# Nanobody substitutions against an OmpR/PhoB-type domain

A helical glutamate stands out among the lysines and arginines of this site on an OmpR/PhoB-type domain-containing protein from Campylobacterales. The site also includes strands and a connecting loop.

Target: MRKPFDLKELLLRITTLLKRNFSHKNGDRIEIDTGIEYDTVGNTLYVDGEPAGLQPKELALLKLFLSRPNEVVAHETIYDTLWSYDETPSETALRTYIKNLRKTIGKEKIVSIKRYGYKYLPK

Starting nanobody: QVQLQESGGGLVQAGGSLRLSCKASGITVRDSQTTWYRQAPGKERELVALIYGKTAIITVDSVKGRFTISRDNVQNTVYLEMNNLKPEDTAVYYCNAQEDDDDPEYWGQGTQVTVSS

The predicted pose of the binder on its target:
């Protein structure tokens, strides 16, 4: 039995998910800690109301962690996210990005899991 | 010179308790990620628990609810409180400390924990 395609049902589900996120979390922001919020629409991190100047790869790394709270994110996944096919991944650069994120959002928010990767700890 | 000294291991009956200590010198535990590992004979070293920053604590599922990691910043010491010990907890327990990811890791010599049935 073939279920008919129901575009109205799909659109309603999408709309509901968007409204729920907006309504429950001030719509466009993810709270990392007191006074630290990520604006998902403006793609901007705020610390005490002021934009934090993250480099592009630092911001990409932050977004990866925010998408996987409490999950150990493997080095391979991080490399695949931060460096495209034609770039050369750098362990040293990754450590610098982690160090800078820790300075910005709090040292304890990103924990090193030796030999595996890093873990973001949500509020 | 950085040194980590584990103590508090020993022989204990199943169901018993031990408290391990990792006293640090030359490195500040408040500013470090401090991790307890263990290694049973013939097995790879495995993470047990870690403490980092003001409130970050991770404990692996196999010991969650039985083991508690804590830190005394004045004594510069990290503890592992082990309750309801089981024979499978038998291992050498090692303390590890590292300030930043690009700094050296430091290891203690280990303390033996043996849990008899």
């Amino acid at each position: 039995m073939r279920k008919p395609f129901d575009l109205k049902e799909l659109l309603l589900r999408i709309t509901t998910l968007l409204k729920r996120n907006f309504s429950h979390k001030n719509g466009d922001r993810i709270e990392i800690d007191t006074g630290i919020e990520y604006d998902t629409v403006g793609n901007t991190l705020y610390v005490d109301g002021e934009p934090a100047g993250l480099q592009p790869k630092e911001l990409a790394l932050l977004k990866l962690f925010l998408s996987r709270p409490n999950e150990v994110v493997a080095h391979e996944t991080i490399y695949d996210t931060l460096w495209s096919y034609d770039e050369t991944p750098s362990e040293t650069a990754l450590r610098t990005y982690i160090k800078n994120l820790r300075k910005t959002i709090g040292k304890e928010k990103i924990v090193s899991i030796k030999r595996y990767g890093y873990k973001y700890l949500p509020k | 010179q950085v040194q980590l000294q584990e103590s508090g291991g020993g022989l204990v009956q199943a169901g018993g308790s031990l408290r391990l200590s990792c006293k640090a010198s030359g490195i500040t535990v408040r500013d470090s990620q401090t991790t307890w590992y263990r290694q049973a004979p013939g097995k790879e070293r495995e993470l047990v628990a870690l403490i980092y920053g003001k409130t970050a604590i991770i404990t692996v599922d196999s010991v969650k609810g039985r083991f508690t990691i804590s830190r005394d910043n004045v004594q510069n010491t990290v503890y592992l409180e082990m309750n309801n010990l089981k024979p499978e907890d038998t291992a050498v327990y090692y303390c590890n400390a590292q300030e930043d990811d690009d700094d050296p890791e430091y290891w203690g010599q280990g303390t033996q924990v043996t849990v008899s049935s």

All structures and binding changes here are computed predictions, unconfirmed by measurement. Numbering is sequential along each chain, without an antibody scheme.

Initially, the binder's CDR2 lies against target K107, E108 and V111, while its acidic CDR3 meets target K99 and R102. Each variant is built on, and compared with, the best design so far.

## L50→W

L50→W in CDR2 is predicted to weaken binding greatly. The leucine packs against target V111, whereas the tryptophan variant has no reliable placement. The indole is probably too bulky here.

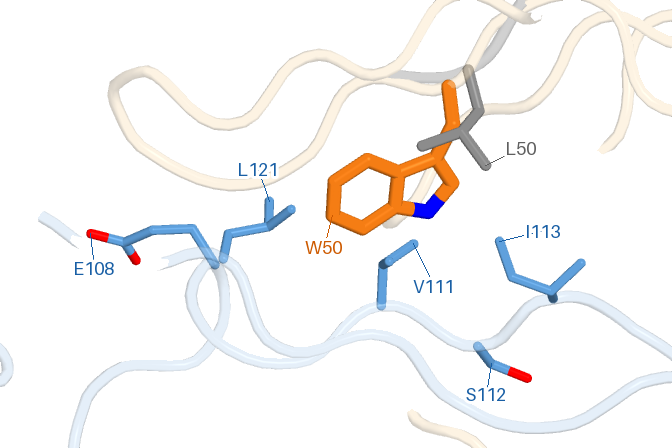
L50→W near target V111 and I113, with the old side chain gray, the new one orange and target residues blue. Dashes in these pictures mark polar contacts in a single prediction; the text counts only contacts that most of the models share.

## Y52→V and T55→V

With Y52→V and T55→V in CDR2, computed binding goes down. Y52 spans target K107, E108 and V111, but valine reaches only V111. V55 trades threonine's hydrogen bonds to target E108 for contact with target L121, and the binder shifts. Either substitution could be responsible.

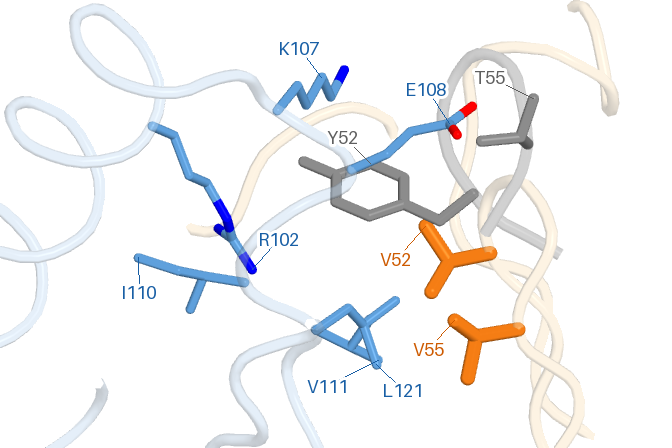
Y52→V and T55→V near target K107, E108, V111 and L121.

## L50→V and Y52→F

L50→V with Y52→F ranks about the same, so the starting design stays. The shorter V50 only grazes target V111, while F52 keeps the tyrosine's packing, suggesting that the hydroxyl is dispensable.

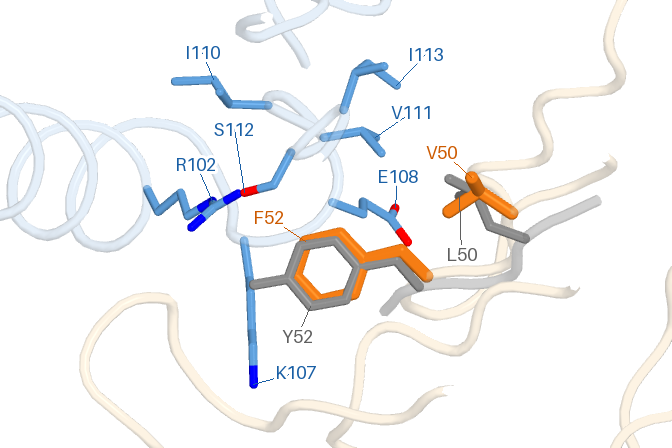
L50→V and Y52→F near target K107, E108 and V111.

## Q33→T, T55→Q and A56→N

Q33→T in CDR1, with T55→Q and A56→N, ranks far worse. Originally Q33 hydrogen-bonds to the backbone of target S112, and T55 and A56 meet target E108. No dependable pose emerges, and the cause cannot be assigned to one substitution.

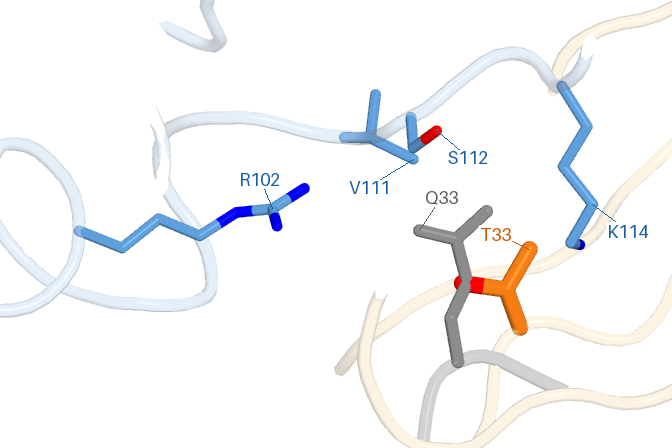
Q33→T near target V111, S112 and K114.

## D102→K

D102→K in CDR3 is expected to hurt badly. The aspartate forms a salt bridge with target K99, and the lysine variant finds no convincing pose. Placing a positive charge against this basic helix plausibly turns attraction into repulsion.

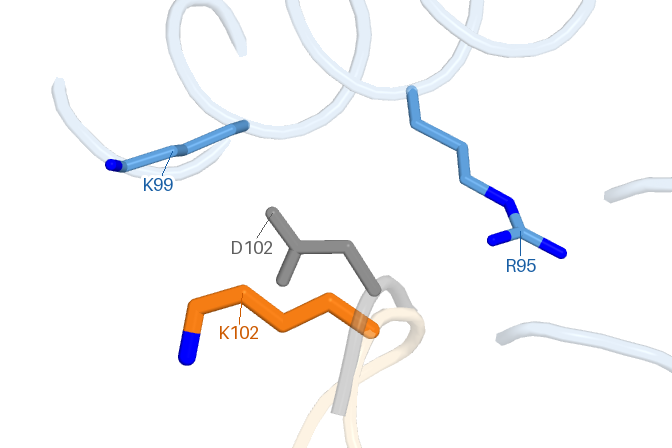
D102→K near target R95 and K99.

## D31→N and D101→E

The modelled interface deteriorates with D31→N in CDR1 and D101→E in CDR3. Position 31 only brushes target K107 in either form. The longer E101 keeps the salt bridge to target R102 and reaches target I98, but loses the hydrogen bond to target S112. Binder R45 also approaches the like-charged target R115.

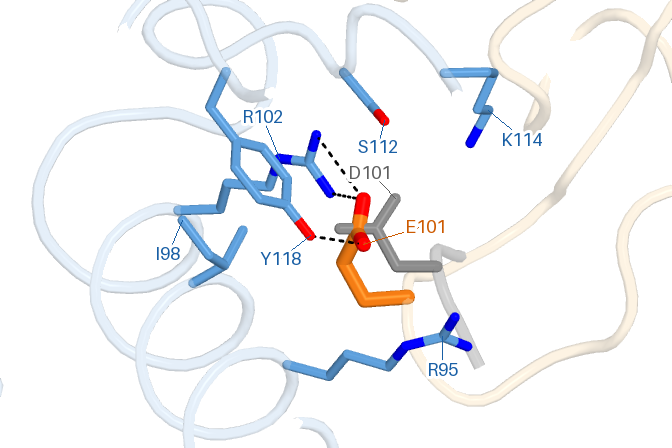
D101→E near target I98, R102, S112 and Y118.

## Y52→W

Y52→W is predicted to strengthen binding and is carried forward. The indole packs against target K107 and V111, giving up tyrosine's contact with E108. Elsewhere, binder Y37 in the framework gains a hydrogen bond to target R115, and binder E105 forms a salt bridge with it. The broader ring may suit the nonpolar surface of the valine and lysine stem, though the benefit could be partly indirect.

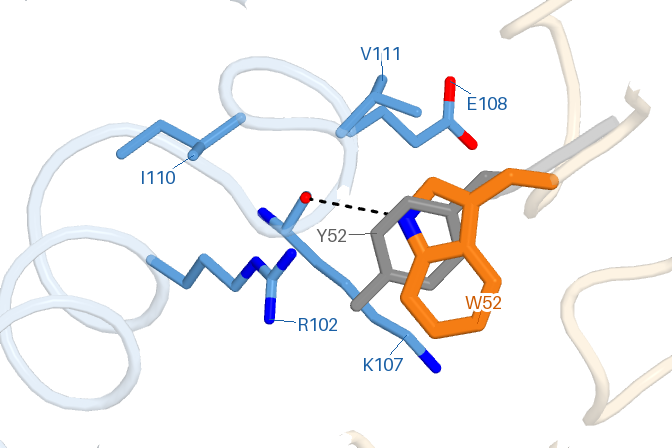
Y52→W near target K107, E108 and V111.

## S32→Y and W52→F

S32→Y in CDR1, together with W52→F, ranks worse. Neither residue at position 32 touches the target steadily. F52 contacts target K107 and E108 but leaves V111, and the Y37 and E105 links to target R115 disappear. This fits a preference for the larger ring, although Y32 may contribute.

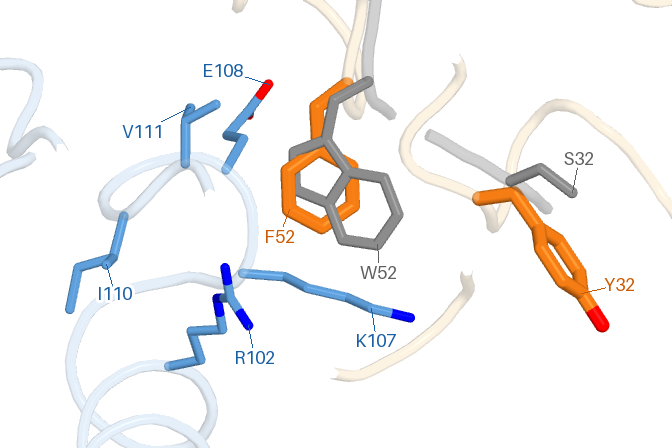
S32→Y and W52→F, with target K107, E108 and V111.

## G53→Y and D100→E

Computed binding goes up with G53→Y in CDR2 and D100→E in CDR3, and both are kept. Glycine scarcely meets target E108, whereas Y53 lies against both K107 and E108. D100, by now only grazing target K99, becomes a glutamate that forms a salt bridge with K107. Binder W52 also gains a hydrogen bond to the backbone of target I110. Added packing and charge pairing may both help.

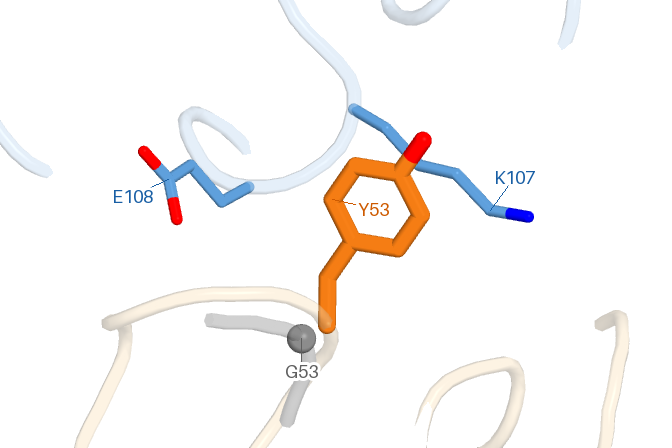
G53→Y beside target K107 and E108.

## Y53→G and D101→E

Combining Y53→G with D101→E is predicted to weaken binding sharply. Glycine surrenders the ring's packing on target K107 and E108. E101 retains the aspartate's polar links to target R102, S112 and Y118, but binder Y37 and E105 lose target R115.

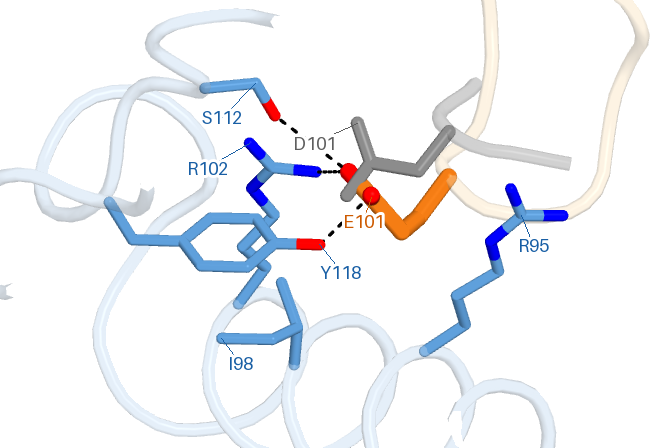
D101→E near target R95, R102, S112 and Y118.

## D101→E

On its own, D101→E ranks worse. Glutamate adds packing on target I98 and R102, but its hydrogen bond to target S112 is absent, as are the Y37 and E105 links to R115. The extra methylene may fit this polar niche less well. The steeper decline of the preceding variant suggests that Y53 is valuable.

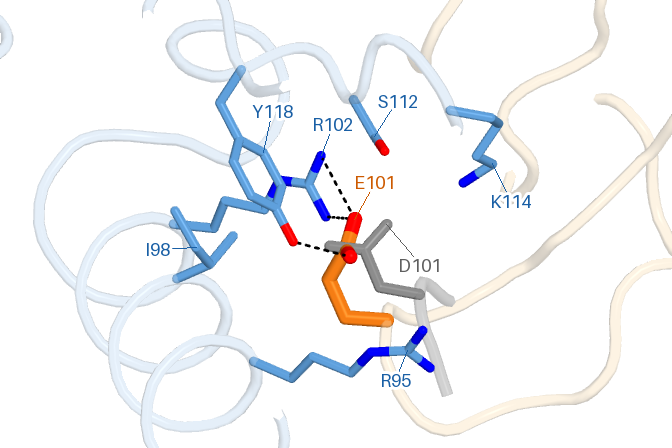
D101→E near target I98, R102, S112 and K114.

## Y53→G, K54→E and D101→E

The modelled interface deteriorates greatly with Y53→G, K54→E and D101→E. The tyrosine's packing and the links to target R115 are lost again, although E101 keeps its polar partners. E54 gains a backbone hydrogen bond to target E108, which K54 only skims, but it also brings negative charge near that glutamate.

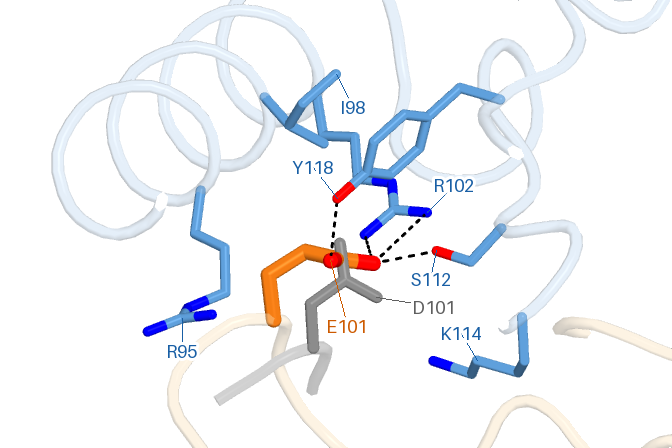
D101→E among target R95, I98, R102 and Y118.

## L50→I and D101→E

L50→I paired with D101→E is expected to hurt. Isoleucine packs on target V111 as leucine does, while E101 again lacks the hydrogen bond to target S112. The outcome resembles that of D101→E alone, pointing to the glutamate. The R115 links survive here, so their loss cannot fully explain its cost.

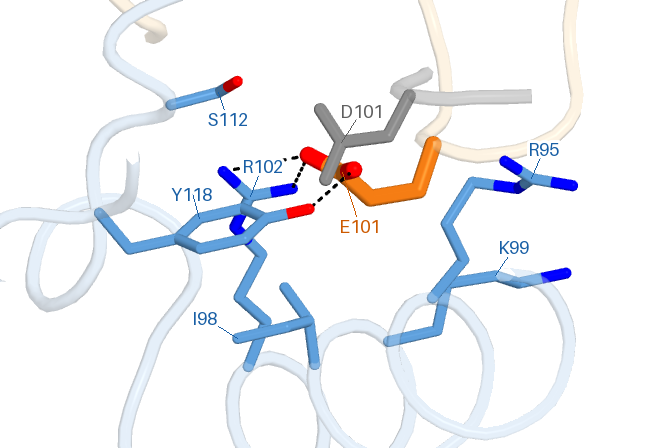
D101→E near target K99, R102, S112 and Y118.

## T55→V

Computed binding goes down with T55→V. Valine, similar in shape but lacking the hydroxyl, exchanges hydrogen bonds to target E108 for packing on target L121. Binder I58 loses target V111, and Y37 loses R115. A nonpolar group here may draw CDR2 into a less favorable position.

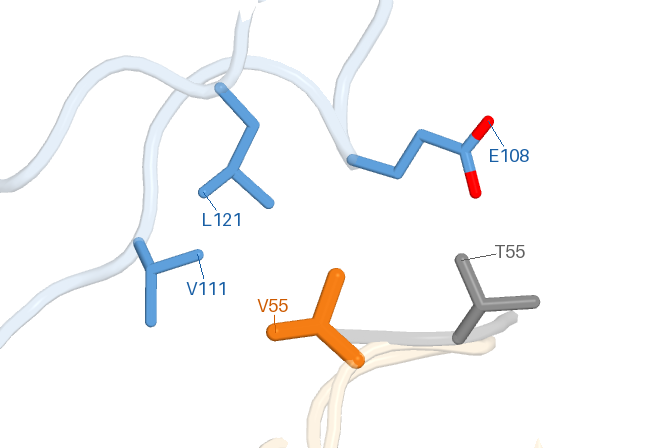
T55→V near target E108, V111 and L121, with the old binder laid onto the new pose.

## T28→I, L50→I and T55→S

Together, T28→I in CDR1, L50→I and T55→S are predicted to strengthen binding, and all are retained. Position 28 has no steady target contact before or after, and I50 preserves the packing on target V111. S55 gives up threonine's hydrogen bonds to target E108, so these are apparently not essential, while binder K54 now packs against that glutamate. The contacts do not clearly explain the gain.

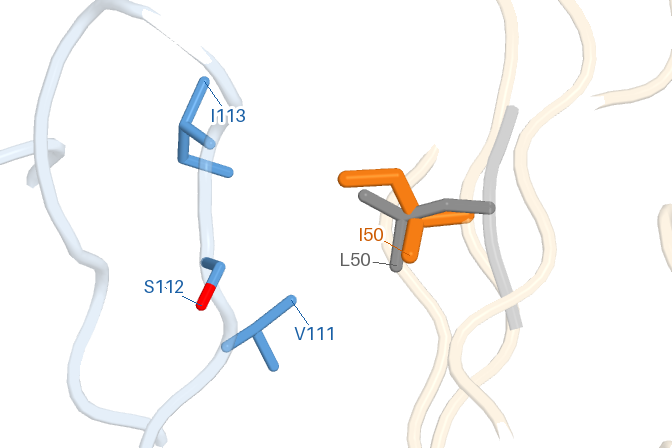
L50→I near target V111, S112 and I113.

## K54→N and A56→V

K54→N with A56→V ranks far worse. Both original residues pack on target E108, and the variant cannot be placed with confidence. Removing a positive charge near the glutamate, or crowding it with a branched side chain, could account for this.

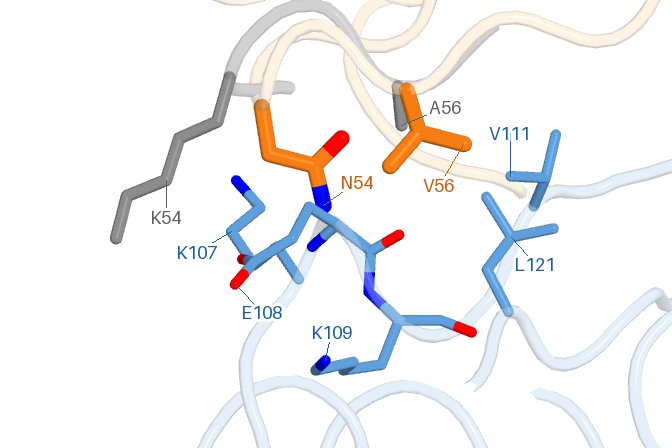
K54→N and A56→V near target K107, E108 and V111, with the variant laid onto the earlier design's pose.

## The final design

The best design overall carries T28→I, L50→I, Y52→W, G53→Y, T55→S and D100→E. Its interface is confidently modelled, and its predicted binding is far stronger than that of the starting nanobody.

Final sequence: QVQLQESGGGLVQAGGSLRLSCKASGIIVRDSQTTWYRQAPGKERELVAIIWYKSAIITVDSVKGRFTISRDNVQNTVYLEMNNLKPEDTAVYYCNAQEEDDDPEYWGQGTQVTVSS

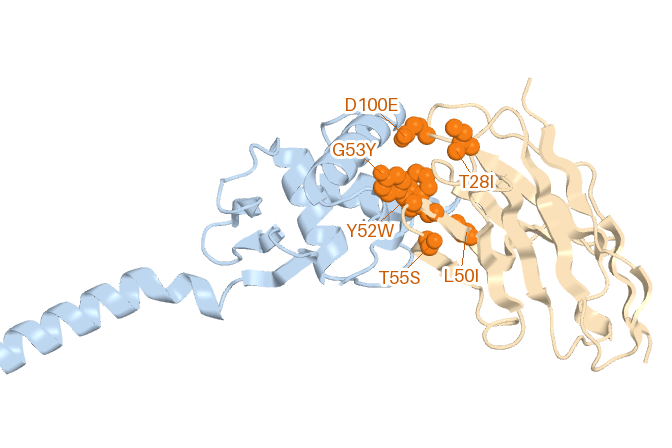
The final complex, with the target pale blue, the binder pale orange and side chains that differ from the start as orange spheres.

## What the predictions favor

Against target K107, E108 and V111, the predictions favor large aromatics at binder positions 52 and 53, with medium aliphatic residues at 50 and 58 covering V111. Binder K54 and the small A56 border target E108, and position 55 accepts serine or threonine.

The target's basic residues are matched by an acidic CDR3: binder E100 pairs with K107, D101 with R102, D102 with K99 and E105 with R115. The short D101 also hydrogen-bonds to target S112 and Y118. Polar binder residues Q33, Q98 and Y37 add hydrogen bonds to target S112, K114 and R115, respectively.

The predictions argue against tryptophan at binder position 50, valine at 55, glutamate at 101 and lysine at 102. Shrinking the rings at 52 or 53 and enlarging A56 also look unfavorable, although that evidence comes from combined substitutions.